The surface this binder covers is mostly helical: two stretches of the target present alanines, valines, isoleucines and tyrosines, bordered by glutamines and arginines. The target is an Arc-like DNA binding domain-containing protein from Pseudomonas, and its partner is a helical minibinder of 91 residues. All structures and outcomes here are computed predictions, with no experiment to confirm them.

Target sequence: MNVVTNPIALAALNRALSAARTGPAPRPRYSSRTADKFVIRGYSELFEELGGIGQHQGRSKNSEMVAAILEALSGNMRMKSVIMALRAYLGHDLADKVLAEVPDFILAECKVTDQFVIRLPPSVRDTIREGVSSAISAKGASVRTMNQWVLNALEQWVNLQRQQYALTTAAIAIDQTVFITAENH

Starting binder: DNEIIANVIFKLLKGMKESRLTKTPAEFANDFAKKFGLSDETKEVIKQIFEFLNAVLDEKTSPKDKEAYIKGIDQLLDDLYDLLKKDLFLN

The two are predicted to dock like this:
């Protein structure tokens, strides 16, 4: 009757005994081959906008699209809260004037069709898959396909980013004189 | 929760405007974080926002660098939201 007294050896023995009783434990999957994918039929104009936003944020076009999907699943509440604070700071009249000069990105005006393969990181894959599936299946949902749901989420993200940037710039300028950013930097 | 966080961000923007010529970024961030019971990580982000604001308002800063600082403020406001959510509701 031998008792293993080495803590490292004992831990290894216990893992081996557990595996023999229950079978091999599933390994976590973290290779790029296990990333789930959305093939999105969209437009070059949209994907380039997201690439530009991603470059500003220090992340890839794919990562920016993943962020936009996650934010849409939460109702964009983070960006809407920041925008609410900026609007309160500027006051209703000035904020409305600033936003009126922000050009909308309009998905329906895009002309160059394209595809993008969005790779879903393992850490958020189930959240995104389940969230999008639930959103397009919900009672009263106006969008019933994953492709159109994702396109709408990306369009909304581009427009919210434009609004936040314009409002931030105006908030900074209020101390010096009116500075409306669009073409001034 | 989101309305509370938005109100704190609003108070930050107003406080920085009122204090820009009378407090350093470190002094303002320390006073603001103490007032709202904010973590050291949140205090550092507040200090960085104020530093970027000062850089944007400095006439010697090039237009390209001003654009980079404004975009930095956008990112820091997003980071601040997450930190305020943690500080005010998860601790």
């Amino acid at each position: 009757m031998n008792v293993v007294t080495n803590p490292i050896a004992l831990a290894a023995l216990n893992r081996a005994l557990s595996a023999a009783r229950t079978g091999p434990a599933p390994r976590p999957r973290y290779s790029s081959r296990t990333a789930d994918k959305f093939v999105i039929r969209g437009y070059s104009e949209l994907f380039e906008e997201l690439g530009g936003i991603g470059q500003h944020q220090g992340r890839s076009k794919n990562s920016e699209m993943v962020a936009a999907i996650l934010e849409a699943l939460s109702g964009n509440m983070r960006m809407k809260s920041v925008i609410m604070a900026l609007r309160a700071y500027l006051g209703h009249d000035l904020a409305d004037k600033v936003l009126a000069e922000v050009p909308d990105f309009i998905l329906a005006e895009c002309k160059v069709t394209d595809q993008f393969v969005i790779r879903l990181p393992p850490s958020v894959r189930d959240t995104i898959r389940e969230g999008v599936s639930s959103a397009i299946s919900a009672k009263g949902a106006s969008v019933r396909t994953m492709n159109q749901w994702v396109l709408n989420a990306l369009e909304q993200w581009v427009n919210l980013q434009r609004q936040q940037y314009a409002l931030t710039t105006a908030a900074i300028a209020i101390d010096q004189t009116v500075f409306i950013t669009a073409e001034n930097h | 929760d989101n309305e509370i966080i938005a109100n704190v961000i609003f108070k930050l923007l107003k406080g920085m405007k009122e204090s820009r010529l009378t407090k350093t970024p470190a002094e303002f961030a320390n006073d603001f974080a103490k007032k709202f019971g904010l973590s050291d990580e949140t205090k550092e982000v507040i200090k960085q926002i104020f530093e970027f604001l000062n850089a944007v308002l400095d006439e010697k800063t090039s237009p390209k660098d001003k654009e980079a600082y404004i975009k930095g403020i956008d990112q820091l406001l997003d980071d601040l939201y997450d930190l305020l959510k943690k500080d005010l509701f998860l601790n």

Each design is built from, and compared with, the best so far, called the template.

The first design is L13F/K17L/E67V. On binder helix 1, Leu13 rests against the target's Leu86 and Tyr89, and Lys17 against its Tyr89 and Asp175. Glu67, on helix 4, grazes target Tyr165. Predicted binding is far weaker, and the binder can no longer be placed reliably. Crowding by the larger Phe13 is one possibility, but any of the changes could be responsible.

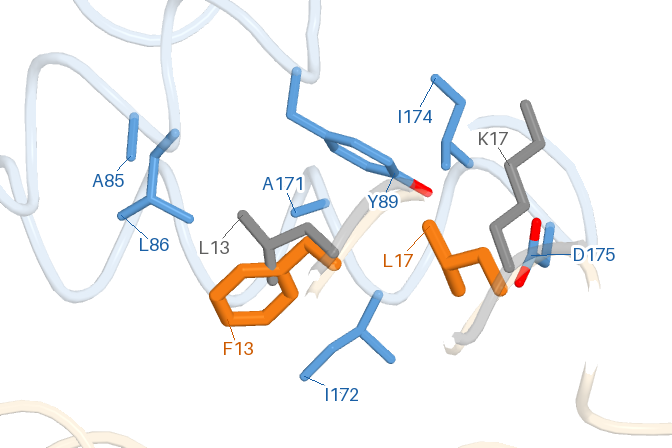
K17L and L13F, laid onto the template's pose near target Leu86, Tyr89 and Asp175, with old side chains gray, new ones orange and target residues blue. Dashes in these pictures mark polar contacts in a single prediction; the description keeps to bonds found in a majority of the models.

N2V/D74N/L77H alters Asn2 on helix 1, which touches target Met77, and two helix 4 residues. Asp74 hydrogen-bonds to target Gln164 and Thr168 and lies against Tyr165, while Leu77 meets target Val82. Predicted binding is stronger, and this becomes the template. The binder shifts, Val2 adds target Ser81, Asn74 keeps the hydrogen bonds, and His77 stays on Val82. The gain cannot be assigned to one change.

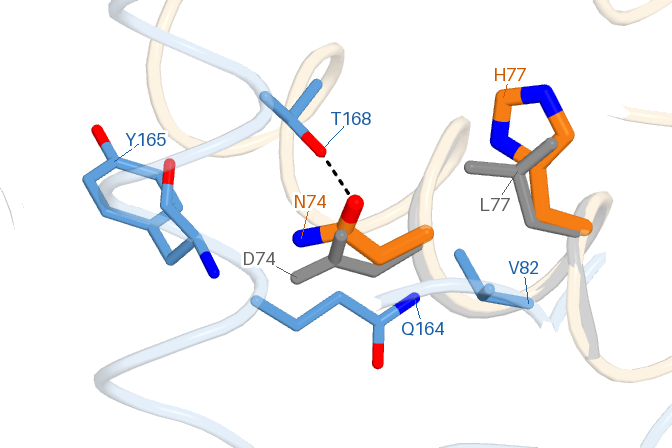
D74N and L77H beside target Val82, Gln164, Tyr165 and Thr168, with the old binder laid onto the new pose.

L76M/Y81F/D82N stays within helix 4. Leu76 has no steady partner, Tyr81 lies across target Met77, Arg78 and Ser81, and Asp82 forms a salt bridge with that arginine. The combination is predicted to diminish binding sharply. Met76 only brushes target Arg15, Phe81 loses Met77, and the uncharged Asn82 hardly reaches the arginine. Loosening neighboring contacts together may explain the drop.

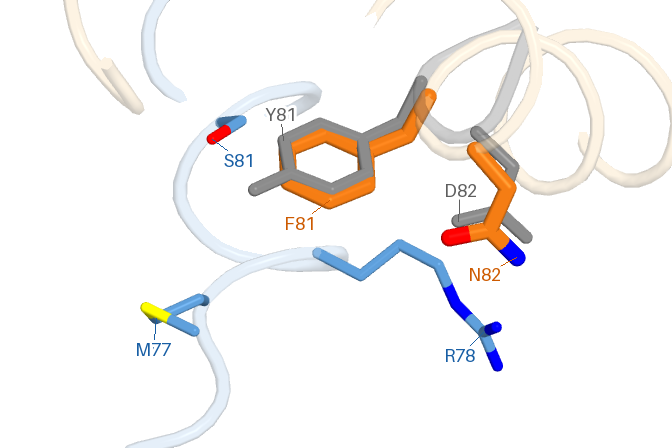
Y81F and D82N next to target Met77, Arg78 and Ser81.

Next comes K71F/N74I, also on helix 4. Lys71 touches target His56 and Tyr165, hydrogen-bonding to the histidine, and Asn74 bonds to target Gln164 and Thr168. Predicted binding is much stronger, so both changes carry forward. Phe71 sits against His56 and Tyr165, while Ile74 spans Gln164, Tyr165 and Thr168. Covering this partly aromatic patch with nonpolar side chains seems to be worth more than the lost hydrogen bonds.

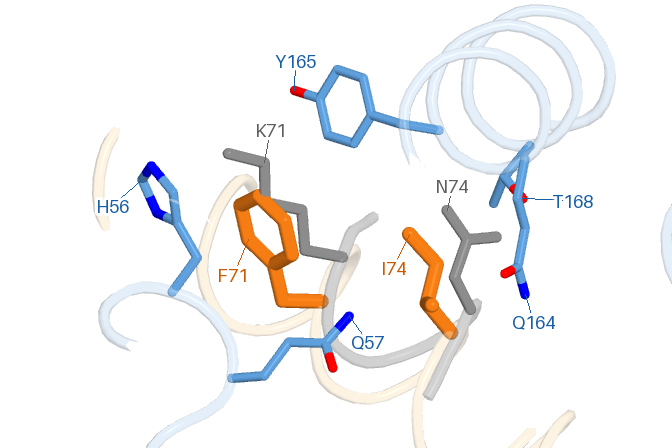
K71F and N74I among target His56, Gln164, Tyr165 and Thr168.

V2D/I74N replaces Val2, which contacts target Met77 and Ser81, and Ile74, on the patch around target Tyr165. The pair is predicted to diminish binding. Asp2 keeps only Met77, and Asn74 regains its hydrogen bonds but leaves Tyr165. Lost nonpolar contact at either site could be the cause.

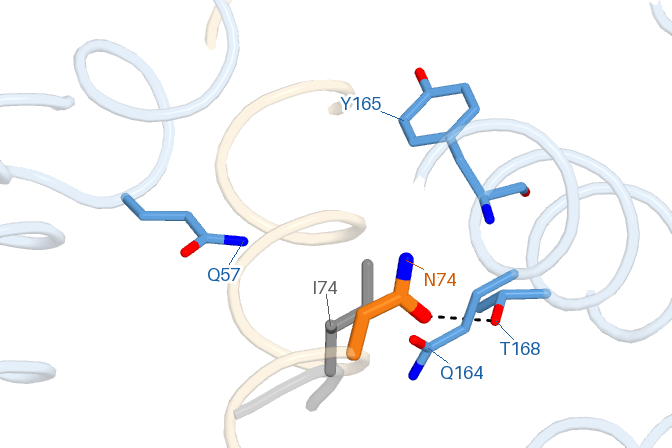
The I74N change of this pair, with target Gln57, Gln164, Tyr165 and Thr168.

I74N alone removes the isoleucine from target Gln164, Tyr165 and Thr168 while leaving binder Val2 in place. Predicted binding is weaker. Asn74 again makes hydrogen bonds and misses the tyrosine. This isolates a benefit of isoleucine, probably because an amide must give up bonds to water to make bonds at an interface, whereas a hydrocarbon gains from being buried.

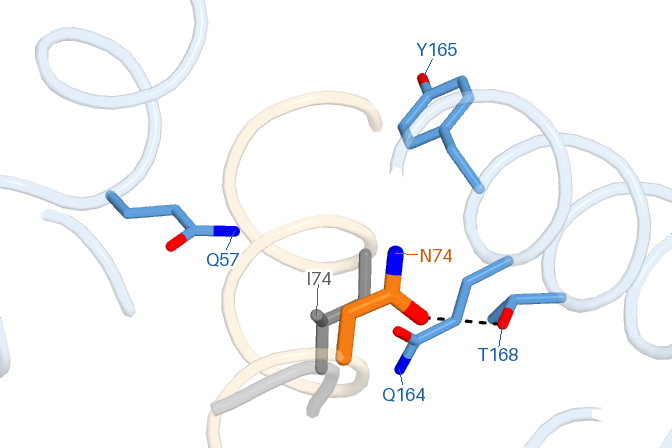
I74N on its own, facing target Gln164, Tyr165 and Thr168.

In V2E/D79I, the changes fall on Val2, beside target Met77 and Ser81, and on Asp79, a helix 4 residue with no lasting target contact. Predicted binding is about the same, and the template stays. Glu2 touches only Met77, and Ile79 finds no partner. Unless the changes offset each other, valine's contact with Ser81 appears dispensable.

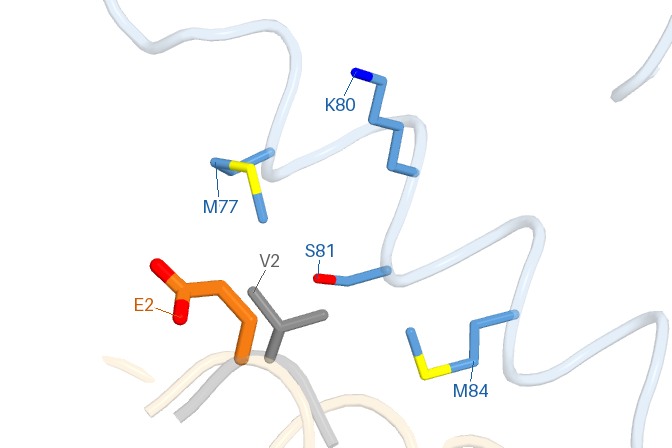
V2E near target Met77, Lys80, Ser81 and Met84.

Y69N/F71K/D78N changes three helix 4 residues: Tyr69 on target Ala9, Phe71 on target His56 and Tyr165, and Asp78 on target Arg78. The result is weaker predicted binding. Asn69 loses its contact and Lys71 holds only His56, although Asn78 gains a hydrogen bond to target Gln164. Removing the aromatic rings plausibly costs more than that bond returns.

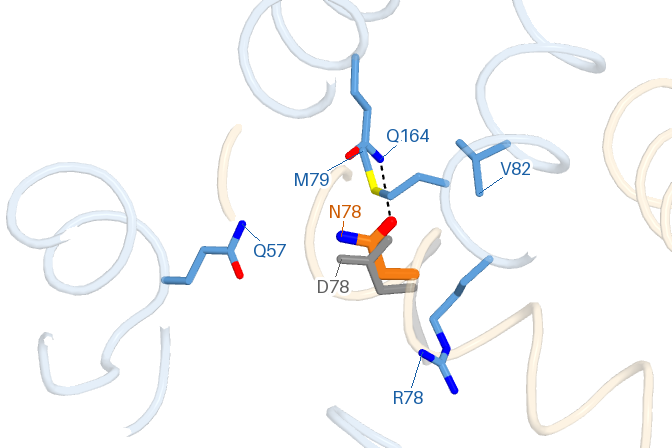
D78N near target Arg78, Met79 and Gln164, with the old binder laid onto the new pose.

K17S shortens the helix 1 lysine that lies against target Tyr89. This single change is predicted to diminish binding greatly. Ser17 still touches the tyrosine, but the binder moves, picking up target Ile8 and Ala9 while its His77 leaves target Val82. Lysine's length or charge may help set the binder's position, though the contacts do not explain so large a loss.

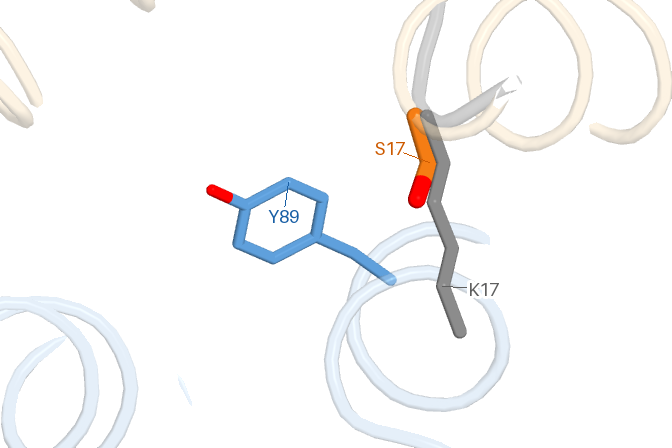
K17S beside target Tyr89, with the old binder laid onto the new pose.

I5S/K64V/Y81E involves Ile5 on helix 1, which skims target Ser81, Lys64 on helix 4, which has no regular partner, and Tyr81, which covers target Met77, Arg78 and Ser81. Predicted binding is much weaker, with no dependable arrangement of the complex. Glutamate may be a poor substitute for a broad ring even beside an arginine, but the other changes could also contribute.

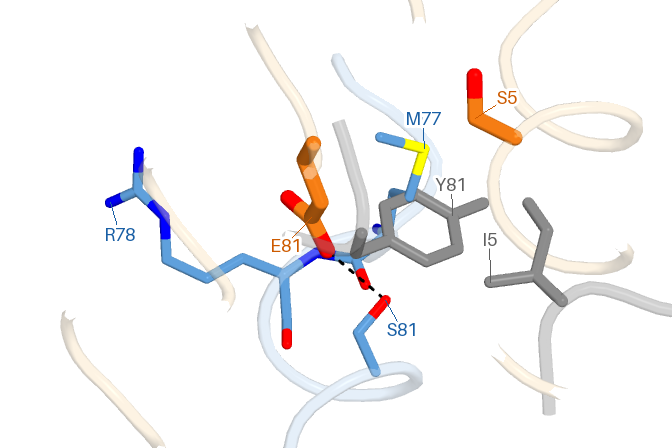
Y81E and I5S with target Met77, Arg78 and Ser81.

With F10G, helix 1 gives up a ring that lies over target Ala85, Ala88 and Tyr89. Predicted binding becomes far weaker. Gly10 makes only faint contact with Ala85. Small alanines leave room for a large partner, and glycine probably leaves that space empty while also making the helix less stable.

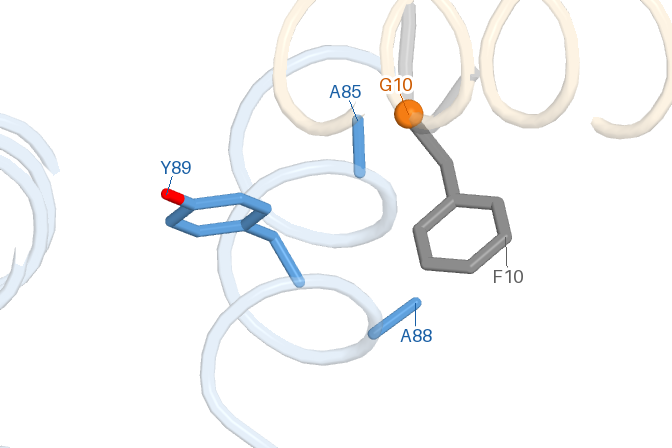
F10G opposite target Ala85, Ala88 and Tyr89.

D82T replaces the helix 4 aspartate that pairs with target Arg78. Predicted binding is essentially unchanged, and the change is not kept. Thr82 has no steady contact, so the salt bridge seems to add little on its own, perhaps because water competes well for both charges.

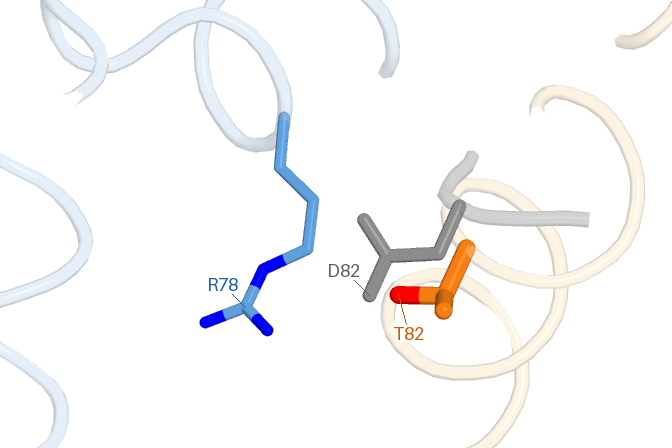
D82T next to target Arg78.

D79W puts a large ring on helix 4 where Asp79 makes no consistent contact. There is little difference in predicted binding, so the template is retained. The binder shifts and Trp79 reaches target Asn6, but this contact near the target's N-terminus apparently offers little.

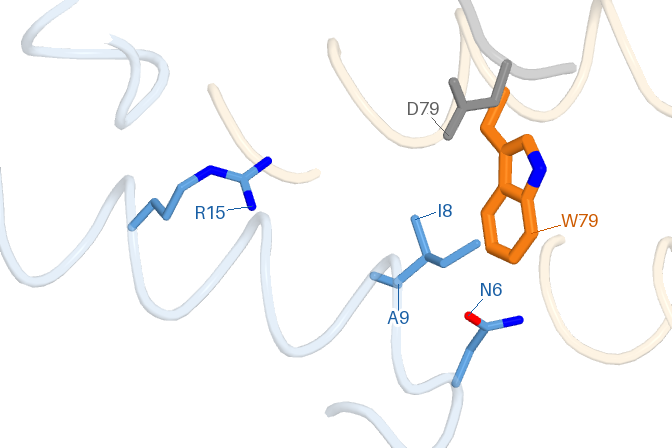
D79W with target Asn6, Ile8, Ala9 and Arg15.

V2K/F71K places lysines at Val2, which meets target Met77 and Ser81, and at Phe71, which meets target His56 and Tyr165. Together they are predicted to diminish binding markedly. Lys2 trades Ser81 for target Met84, and Lys71 loses Tyr165. Uncovering that tyrosine is a likely factor, though a positive charge at binder position 2 may also matter.

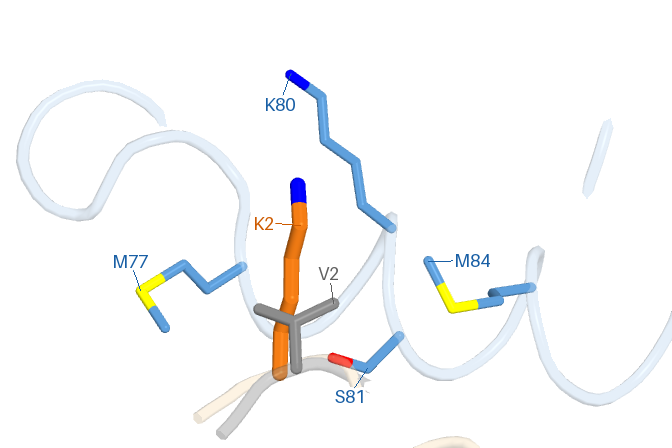
V2K among target Met77, Lys80, Ser81 and Met84.

I5K/L57F/D82S spans three helices. Ile5 lightly touches target Ser81, Leu57 on helix 3 rests on target Gln176, and Asp82 pairs with target Arg78. Predicted binding is far weaker, and the binder's placement becomes uncertain. Since D82T is tolerated, suspicion falls more on the new charge at position 5 or the added bulk at 57.

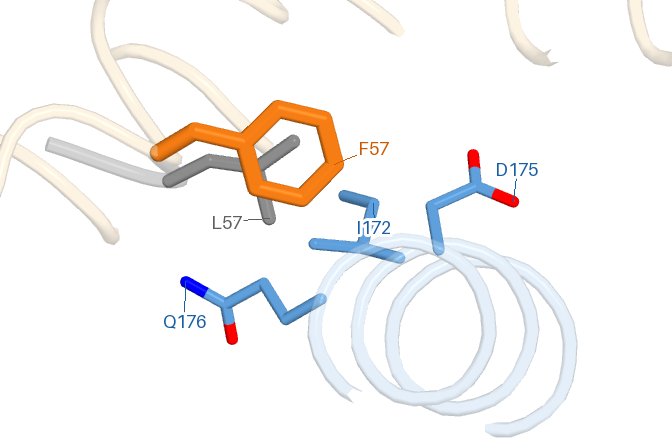
L57F near target Ile172, Asp175 and Gln176.

In N7D/Y69N/F71K, Asn7 on helix 1 has no stable target contact, Tyr69 touches target Ala9, and Phe71 covers target His56 and Tyr165. Much weaker predicted binding follows. Neither Asp7 nor Asn69 engages the target, and Lys71 keeps only His56. The missing rings again offer a reason, but the contacts do not show why the loss exceeds that of Y69N/F71K/D78N.

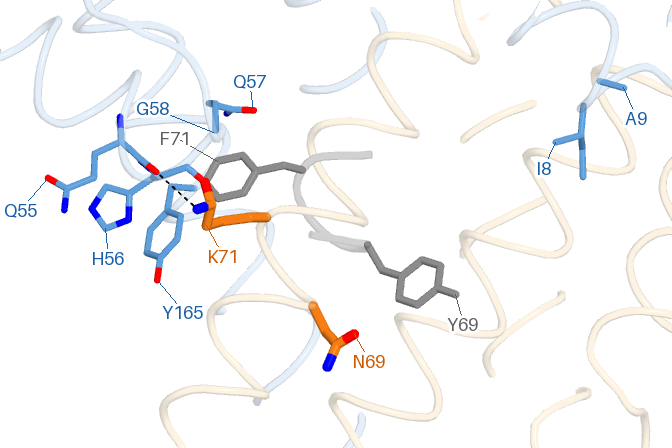
F71K and Y69N with target Ile8, Ala9, His56 and Tyr165.

Y69N/Y81F replaces two binder tyrosines, the first on target Ala9 and the second on target Met77, Arg78 and Ser81. This design is predicted to diminish binding. Asn69 scarcely reaches Ala9, while Phe81 retains the tyrosine's partners. That points toward position 69, although a role for the hydroxyl of Tyr81 cannot be excluded.

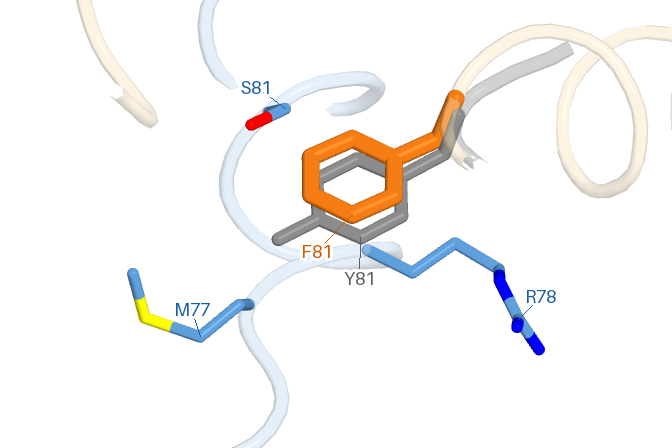
Y81F against target Met77, Arg78 and Ser81.

D78R reverses the charge of the binder's Asp78, on helix 4, which lies against the target's own Arg78. The change is predicted to boost binding and joins the template. The binder shifts, and its new arginine runs along target Arg78 and Met79 and hydrogen-bonds to target Gln161 and Gln164. Its reach and hydrogen-bond donors apparently outweigh repulsion from the nearby target Arg59.

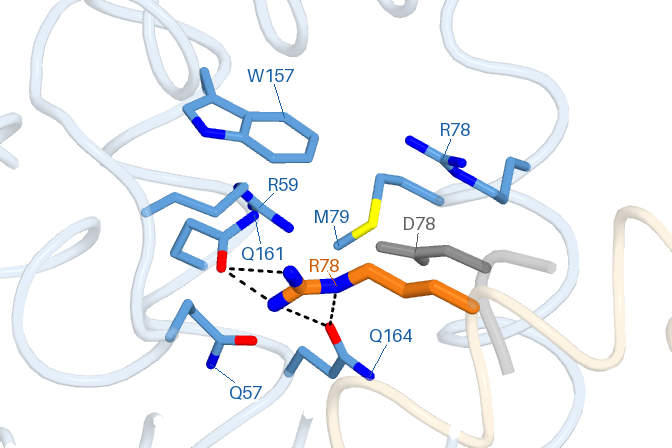
D78R among target Arg59, Arg78, Met79, Gln161 and Gln164.

That design is the best overall. It carries N2V/K71F/D74I/L77H/D78R relative to the start, and its predicted binding is far stronger, with a confidently modelled interface.

Final binder: DVEIIANVIFKLLKGMKESRLTKTPAEFANDFAKKFGLSDETKEVIKQIFEFLNAVLDEKTSPKDKEAYIFGIIQLHRDLYDLLKKDLFLN

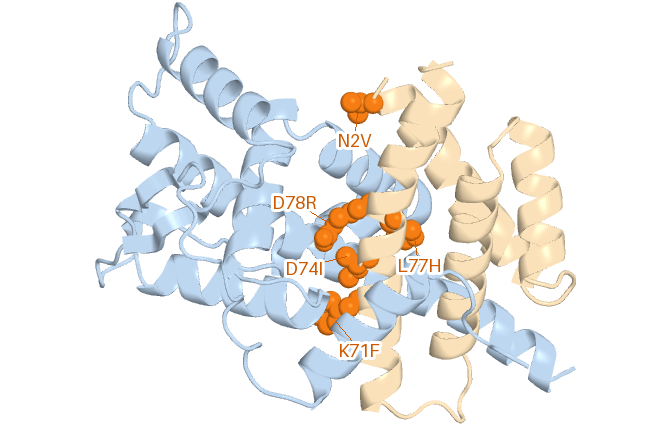
The final complex, with the target pale blue, the binder pale orange and side chains that differ from the start as orange spheres.

The predictions favor a binder that covers both of the target's interface tyrosines. On helix 1, that means a large ring at position 10, over target Ala85, Ala88 and Tyr89, and lysine rather than a short serine at 17. On helix 4, they favor a branched nonpolar residue at 74, against target Tyr165, and a long hydrogen-bond donor at 78 that reaches target Gln161 and Gln164. Single changes support each of these choices. Aromatic residues at binder positions 69, 71 and 81 also look worth keeping, though that evidence comes from combined changes.

Binder positions 79 and 82 appear more forgiving, and neither a salt bridge nor an extra contact guarantees stronger predicted binding. The predictions argue against stripping rings from the interface or trading the nonpolar cover on target Tyr165 for polar groups. More tentatively, they discourage polar residues at binder position 5 and extra bulk at 13 and 57.